The binder covered a mixed surface on an MnmC-like methyltransferase domain-containing protein from Deinococcus. Loops bearing aromatic and acidic side chains formed much of the site, and a neighboring helical stretch offered both nonpolar and charged groups. No lab measurements were made: the structures were predicted, and each outcome was judged from the computed interface.

Target sequence: MIEKTPDGSLTVFSAKYQQHYHSSHGAQTQAQVVYLQGSQTHLHPSPRVLEVGFGVAMNFLTTLQDAVARNVPLHYLAYEFDPIPVEVLREYTHAHPMFEHSVWQQILQVWGQSFQVTEGQITVEVQVEDVTVADFPSDWATGFYLDGFSIAVNPEVWTPEFCRKVASSMQVGAHLATYSAAGAVRRALQNAGLQVTKHRGLTGKREFVTAEKVAK

Starting binder, 69 residues: MKIKLFDKLGKKGKKRLRIRQFIRYLSMLEILLEDFKDAIESGDKKQAKANFKAIILLIKHMIKKFFLN

The two are predicted to dock like this:
Amino acid sequence: MIEKTPDGSLTVFSAKYQQHYHSSHGAQTQAQVVYLQGSQTHLHPSPRVLEVGFGVAMNFLTTLQDAVARNVPLHYLAYEFDPIPVEVLREYTHAHPMFEHSVWQQILQVWGQSFQVTEGQITVEVQVEDVTVADFPSDWATGFYLDGFSIAVNPEVWTPEFCRKVASSMQVGAHLATYSAAGAVRRALQNAGLQVTKHRGLTGKREFVTAEKVAK
Amino acid sequence: MKIKLFDKLGKKGKKRLRIRQFIRYLSMLEILLEDFKDAIESGDKKQAKANFKAIILLIKHMIKKFFLN
């Protein structure tokens, strides 16, 4: 058991063996464990990912890396209401393995407004829009990433209406993942008809939530 | 406020949105700081320098966005 992380990833540092592994506290471990794996997007043959909160793009870059490595189609649709400056994004992502990928470089050139970038079997759309009034595509997502940080401090977003909109955007069998353990969030997702599971991180310190859309 | 998508909000709603935006920036800053710490602990000088630059740029943006306008 290896690694600890302050963002609740599944990495555990084993004191018993005194092994020093690269501990990742940042967005890379969160993106890998909570979002990519939690939504089972890494197992899907043609992922359609819907994300609320594009943020620092680490979930996207992690998902892109997986799709490229597996040579599968990817359609990534994200909603962001307040894009950070491109210079912050460029510097923060500079060391990511996908930094030099053509799709990412194209995104950096058009960052700051709504865009769509298509290259081969990869399509990325980012809509600069208030997610509470946005229309999600129905029955579309195979994986749903819900940014728990911005949503956790905005109770107006976690309404029953919003959670029903989330559920209606998901295909049967799709999984939602969020870095939020709040009971109200879990109940809202469950009341929207999703099968909710709470997960303990590998360290036991941070929790995350997944939710599956099941057949009625 | 520069976010036109929220023009429908009343005065109280716009204040809540601005506070939530600020808190979101704090959460992003926390992520950047944790990655900076990890880079220092692993001895990755290039990554640490990049993380520090990103932190400074984000703070400058936050000052401009929330405290100068």
């Amino acid at each position: 058991m290896i690694e600890k992380t302050p963002d609740g990833s599944l990495t555990v540092f084993s004191a018993k063996y005194q092994q020093h592994y690269h501990s990742s506290h940042g967005a890379q471990t969160q993106a890998q464990v909570v979002y990519l794996q939690g939504s089972q997007t890494h197992l899907h043959p043609s992922p359609r990912v819907l994300e609320v909160g594009f943020g620092v793009a680490m979930n996207f870059l992690t998902t892109l890396q997986d799709a490229v490595a597996r040579n599968v189609p990817l359609h990534y649709l994200a909603y962001e209401f307040d894009p950070i400056p491109v210079e912050v994004l460029r510097e923060y992502t500079h060391a990511h393995p996908m930094f030099e990928h053509s799709v990412w470089q194209q995104i950096l050139q058009v960052w700051g407004q709504s865009f769509q970038v298509t290259e081969g079997q990869i399509t990325v759309e980012v809509q600069v829009e208030d997610v509470t009034v946005a229309d999600f595509p129905s029955d579309w997502a195979t994986g749903f990433y819900l940014d728990g940080f911005s949503i956790a401090v905005n109770p107006e977003v976690w309404t029953p209406e919003f959670c029903r909109k989330v559920a209606s955007s998901m295909q049967v069998g799709a999984h939602l993942a969020t870095y939020s353990a709040a009971g109200a969030v879990r109940r809202a997702l469950q009341n929207a008809g999703l099968q909710v599971t709470k997960h303990r991180g590998l360290t036991g310190k941070r929790e995350f939530v997944t939710a599956e859309k099941v057949a009625k | 406020m520069k976010i036109k998508l929220f023009d429908k909000l009343g005065k109280k709603g716009k204040k809540r949105l601005r506070i939530r935006q600020f808190i979101r920036y704090l959460s992003m800053l926390e992520i950047l700081l944790e990655d900076f710490k990890d880079a220092i602990e692993s001895g990755d000088k290039k990554q640490a320098k990049a993380n520090f630059k990103a932190i400074i740029l984000l703070i400058k943006h936050m000052i401009k966005k929330f405290f100068l306008n």

In the starting model, the binder's first helix ran across the target's Phe81, Asp82, Phe149 and Tyr92, with binder Met28 resting on target Val56 and Ile84. The second helix lay along the target's Pro85, Glu87, Val88 and Glu91. Each trial made one change to the current lead, which was initially this starting design.

## Trial 1: Leu5Phe

Leu5Phe made no appreciable difference to predicted binding, and the starting design remained the current lead. Leu5, in the binder's N-terminal loop, had rested against target Asp130, whereas phenylalanine found no lasting partner. The lost contact therefore seemed to contribute little.

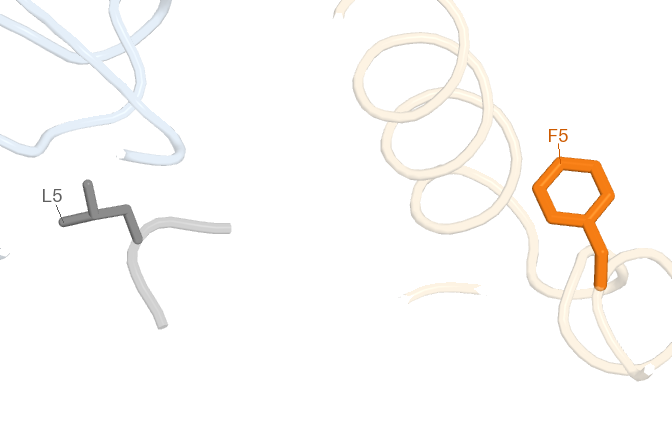
Leu5Phe with the old binder laid onto the new pose, the old side chain gray and the new one orange; target residues, blue in the close-ups, are too distant to appear here. These views use one predicted model apiece and draw its polar contacts as dashes; a bond that most other predictions lack is treated as absent in the text.

## Trial 2: Leu58Phe

In the second helix, Leu58Phe was computed to be unfavorable and was dropped. Both side chains packed against target Val88. Elsewhere, binder Leu5 and Gln21 lost contacts while Arg20 and Asp38 gained them. A rigid aromatic ring may have fitted this nonpolar spot less well than leucine, disturbing how the binder sat.

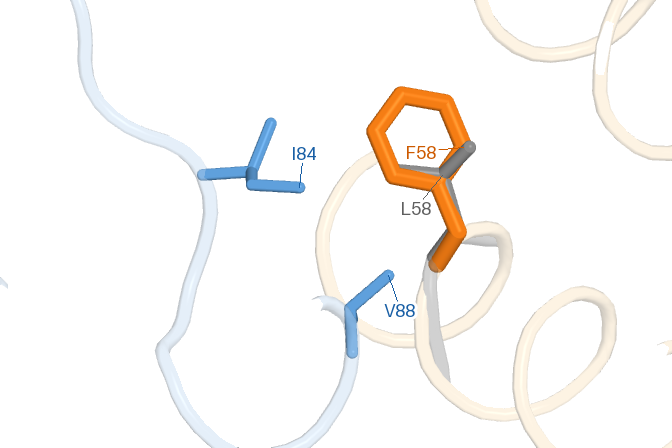
Leu58Phe beside target Ile84 and Val88.

## Trial 3: Ala50His

Ala50His was predicted to stabilize the complex, and this design became the current lead. Alanine, in the second helix, had only grazed target Glu91. Histidine reached farther, hydrogen bonding to target Glu91 and His94 and packing against the latter. Its ring can both donate and accept hydrogen bonds, which plausibly suited these polar neighbors. The gain came even though binder Gln21 loosened its hold on target Phe81 and Asp82.

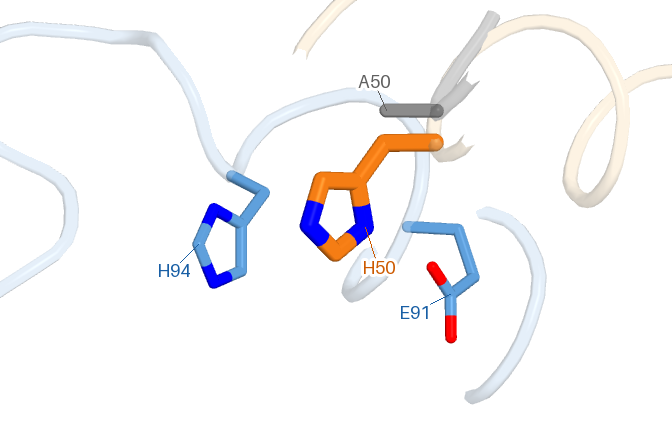
Ala50His with target Glu91 and His94.

## Trial 4: Gln21Lys

With Gln21Lys, the binder was about as likely to bind as before, by the model, so the change was not kept. This first-helix glutamine had been only marginally in touch with target Phe81 and Asp82, and lysine packed against both. It formed no salt bridge with the aspartate, however, and the closer contact brought no evident benefit.

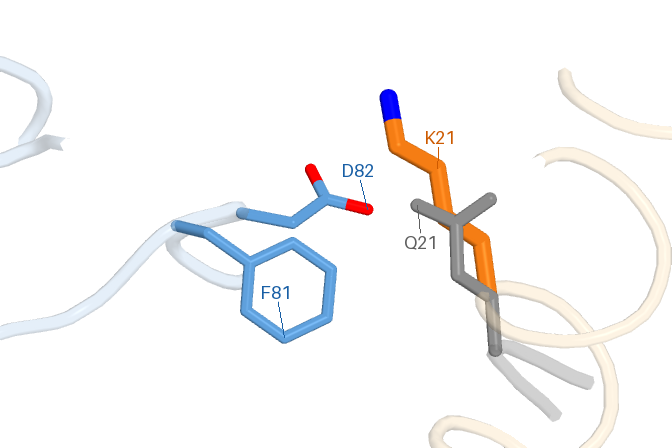
Gln21Lys next to target Phe81 and Asp82.

## Trial 5: Leu58Val

Leu58Val was predicted to destabilize the complex severely and was discarded. Valine still touched target Val88, as did binder Leu57 now, but binder Asp35 stopped packing against target Tyr92. Valine is shorter than leucine and less at home in a helix, and either property could have mattered. Since phenylalanine had also fared worse, the position appeared to need leucine's size and shape as well as its hydrophobicity.

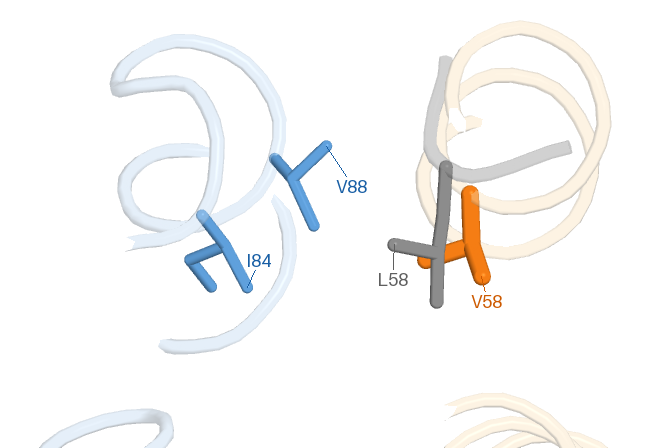
Leu58Val beside target Ile84 and Val88.

## Trial 6: Leu32Asn

The model made the binder less likely to bind after Leu32Asn, and leucine was retained. Asparagine kept this first-helix position against target Tyr92, but nearby binder Asp35 lost both its hydrogen bond and its packing with that tyrosine. New contacts from binder Ile31 and Glu34 did not compensate. A polar amide was probably a poorer partner for the aromatic ring, and it may have unsettled the surrounding patch.

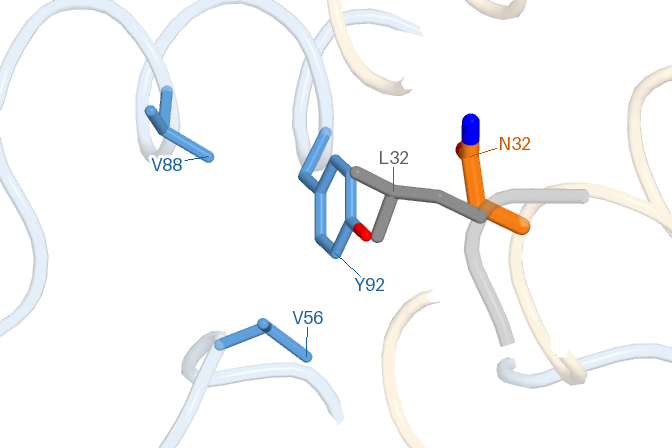
Leu32Asn among target Val56, Val88 and Tyr92.

## Trial 7: Leu5Tyr

Leu5Tyr was computed to be neutral and was set aside. In the current lead, binder Leu5 packed against target Asp130 and hydrogen bonded to it through its own backbone. Tyrosine gave up that bond, kept the packing and also reached target Val133, while binder Gln21 regained its contacts. Neither aromatic residue had improved on leucine, suggesting that this loop position was tolerant but had little to offer.

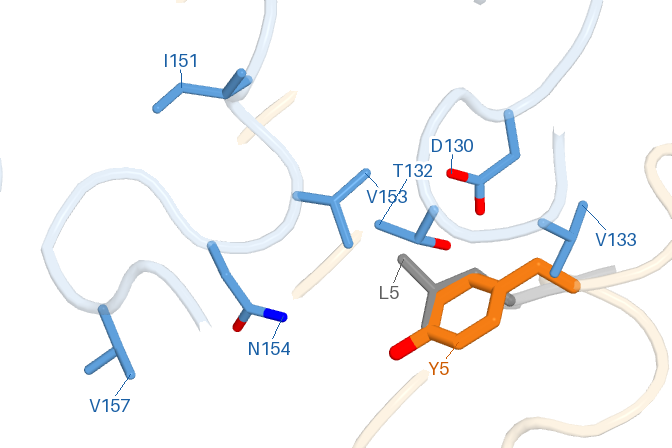
Leu5Tyr with target Asp130, Val133 and surrounding residues.

## Trial 8: His50Leu

His50Leu was computed to be strongly unfavorable, so histidine stayed. Leucine still packed against target His94 but could not make the hydrogen bonds to it or to target Glu91. Added packing of binder Leu17 and Gln21 on target Phe81 did not rescue the design. Together with the earlier gain over alanine, this suggested that histidine's value lay in its polar bonds, and that bulk alone was insufficient.

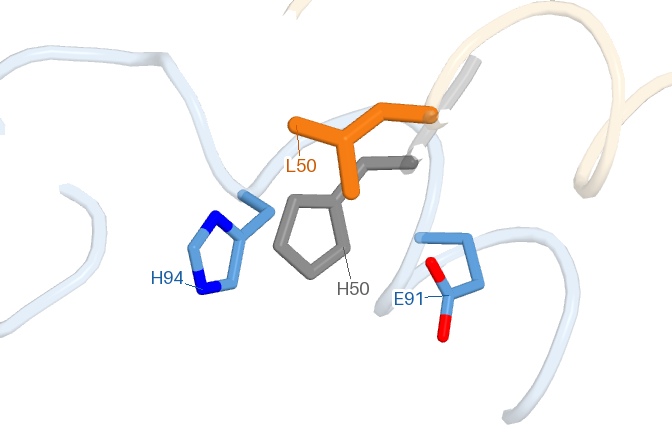
His50Leu with target Glu91 and His94.

## Trial 9: Ser27Gly

Predicted stability held steady with Ser27Gly, which was not carried forward. The binder's serine had packed against target Phe149 from the first helix, and glycine hardly reached the ring. Glycine also tends to weaken helices, yet no cost was apparent, so this small contact was probably dispensable.

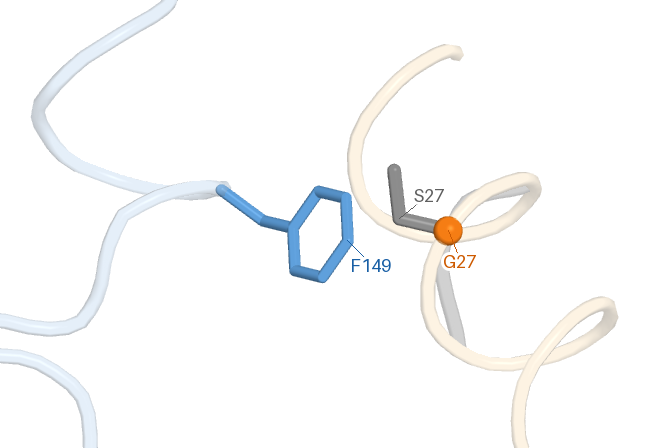
Ser27Gly near target Phe149.

## Trial 10: Leu57Arg

Leu57Arg was predicted to destabilize the complex, leaving the current lead in place. Like leucine, arginine packed against target Glu87 from the second helix, and it added a salt bridge to target Glu91. Binder Gln21 gained a hydrogen bond to target Asp82, while binder Ser27 came away from target Phe149. These contacts did not clearly explain the decline. An exposed salt bridge may have been worth too little to repay restraining a long, flexible side chain.

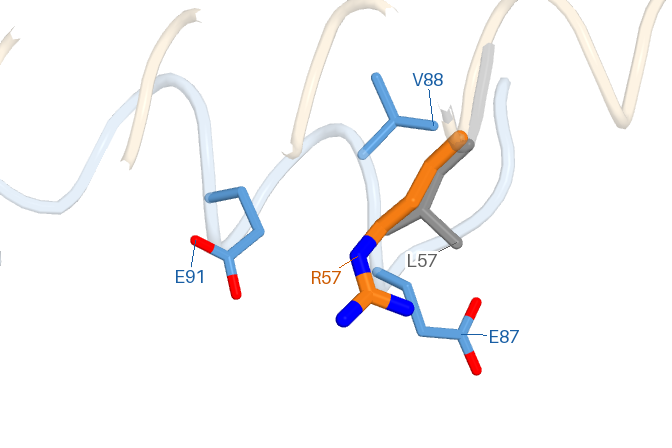
Leu57Arg alongside target Glu87, Val88 and Glu91.

## Trial 11: Lys2Asn

Lys2Asn left the binder neither more nor less likely to bind, by the model, and was not adopted. Near the binder's N-terminus, lysine had leaned on target Glu129, and asparagine touched target Asp130 instead. The lysine had made no salt bridge, which may be why removing its charge beside these acids mattered so little.

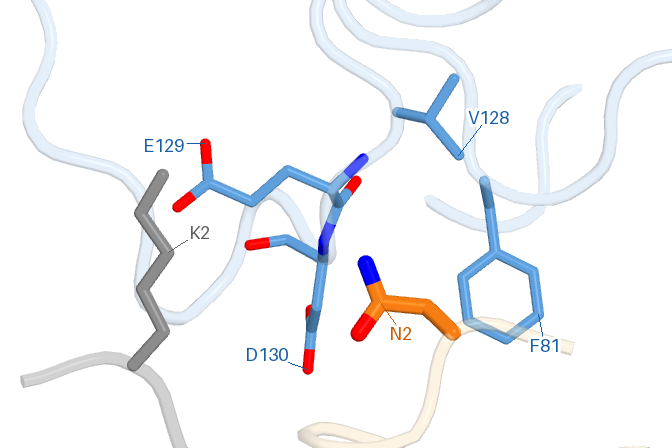
Lys2Asn with the old binder laid onto the new pose, near target Phe81, Val128, Glu129 and Asp130.

## Trial 12: Tyr25Gln

Tyr25Gln was computed to be favorable and joined Ala50His in the current lead. The binder's tyrosine, in the first helix, had packed against target Asp82 and hydrogen bonded to it. Glutamine kept both interactions and added a hydrogen bond to that residue's backbone.

The binder also shifted on the target. Its Leu17 and Arg20 settled against target Phe81, and Arg20 formed a salt bridge with target Asp130, while binder Ser27 lost contact with target Phe149. The slimmer, more flexible amide may have let the helix sit better against this loop, although the benefit of the new bond could not be separated from that of the shift.

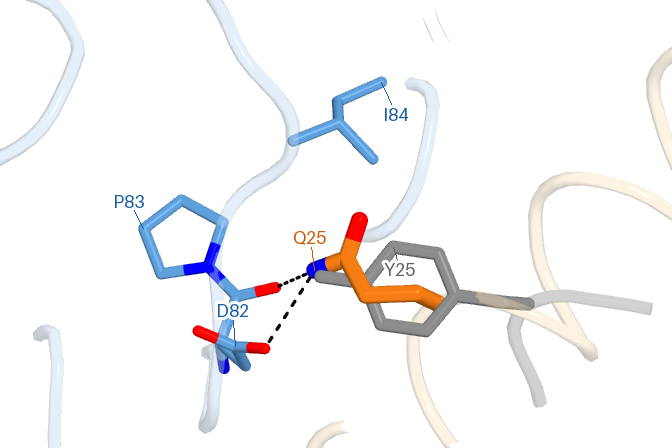
Tyr25Gln against target Asp82, Pro83 and Ile84.

## Trial 13: Asp38Phe

For Asp38Phe, the predicted stability of the complex was essentially unchanged, and aspartate was kept. From the binder's first helix, it had hydrogen bonded to the backbone of target Gly26. Phenylalanine instead packed against the target's Tyr21, His22 and Ser23. The new packing may simply have offset the lost bond, or this edge of the site may have counted for little.

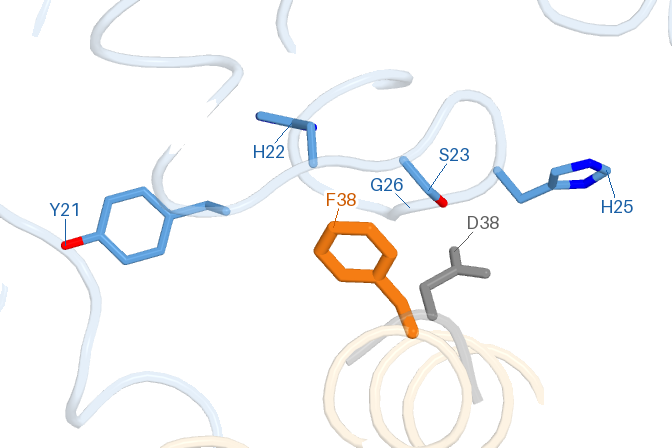
Asp38Phe by target Tyr21, His22, Ser23, His25 and Gly26.

## Trial 14: Lys11Pro

Lys11Pro was computed to be neither favorable nor unfavorable, and the current lead stood. Neither residue made sustained contact with the target from this binder loop, though binder Ile31 picked up a contact with target Val56. Proline restricts the backbone, but the loop apparently accommodated it.

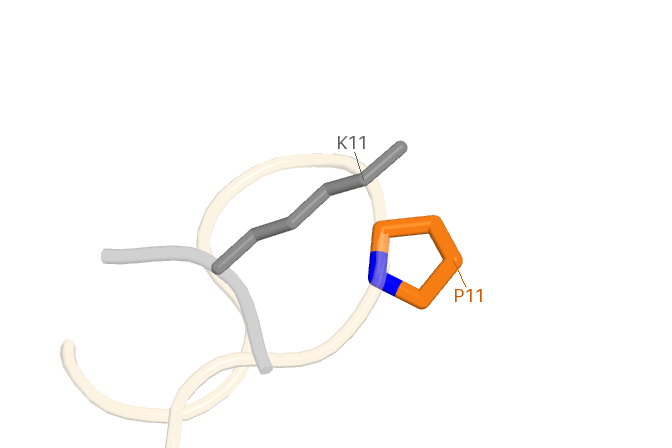
Lys11Pro with the old binder laid onto the new pose and no target residue near enough to draw.

## Trial 15: Lys37Glu

Reversing a charge with Lys37Glu had no clear effect on predicted binding, and the change was left out. This position in the binder's first helix had no steady target partner with either side chain, which probably explained its indifference to charge.

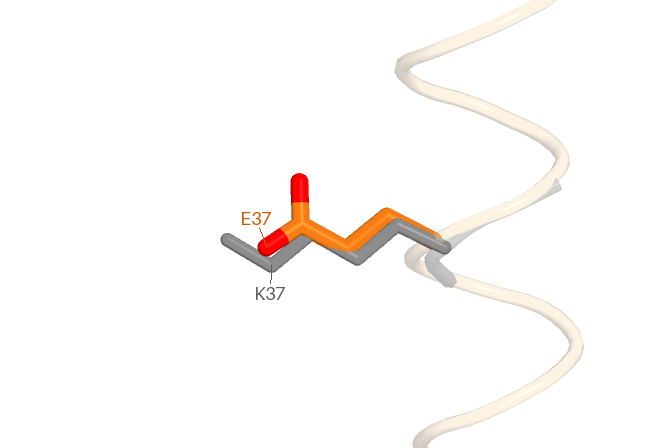
Lys37Glu, with no target residue close enough to be shown.

## The best design and what the predictions favored

The best design carried Tyr25Gln + Ala50His. By the model, it was far more likely to bind than the starting design, and its interface was predicted with confidence.

Final sequence: MKIKLFDKLGKKGKKRLRIRQFIRQLSMLEILLEDFKDAIESGDKKQAKHNFKAIILLIKHMIKKFFLN

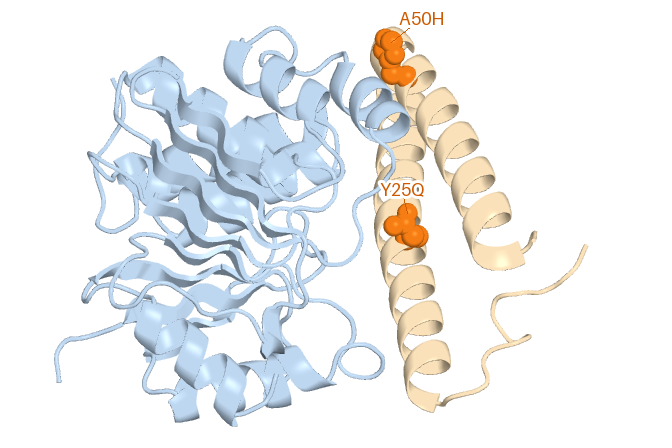
The final complex, with the target pale blue, the binder pale orange and the side chains of Tyr25Gln + Ala50His as orange spheres.

The predictions favored well-placed hydrogen bonding at two parts of the site. At binder position 50, histidine engaged target Glu91 and His94 and outperformed both alanine and leucine. At binder position 25, glutamine engaged target Asp82, including its backbone, and was preferred to tyrosine.

Between these polar anchors, the predictions favored nonpolar packing, with binder Leu58 on target Ile84 and Val88 and binder Leu32 on target Tyr92. Binder Leu57, against target Glu87, was also preferred to arginine. Several other contacts were modelled but never tested by substitution: binder Met28 on target Val56 and Ile84, binder Asp35 bonded to target Tyr92, and salt bridges from binder Arg20, Arg24 and Lys65 to the target's acidic loops and nearby acids.

The changes to avoid, by the model, were a shorter or aromatic side chain at binder position 58, a polar amide at 32, a purely nonpolar residue at 50, and arginine at 57 despite its salt bridge. The substitutions tried at binder positions 2, 5, 11, 21, 27, 37 and 38 were tolerated without predicted gain. Overall, the predictions favored a snug leucine-rich center flanked by side chains able to hydrogen bond with target Asp82 on one side and target Glu91 and His94 on the other.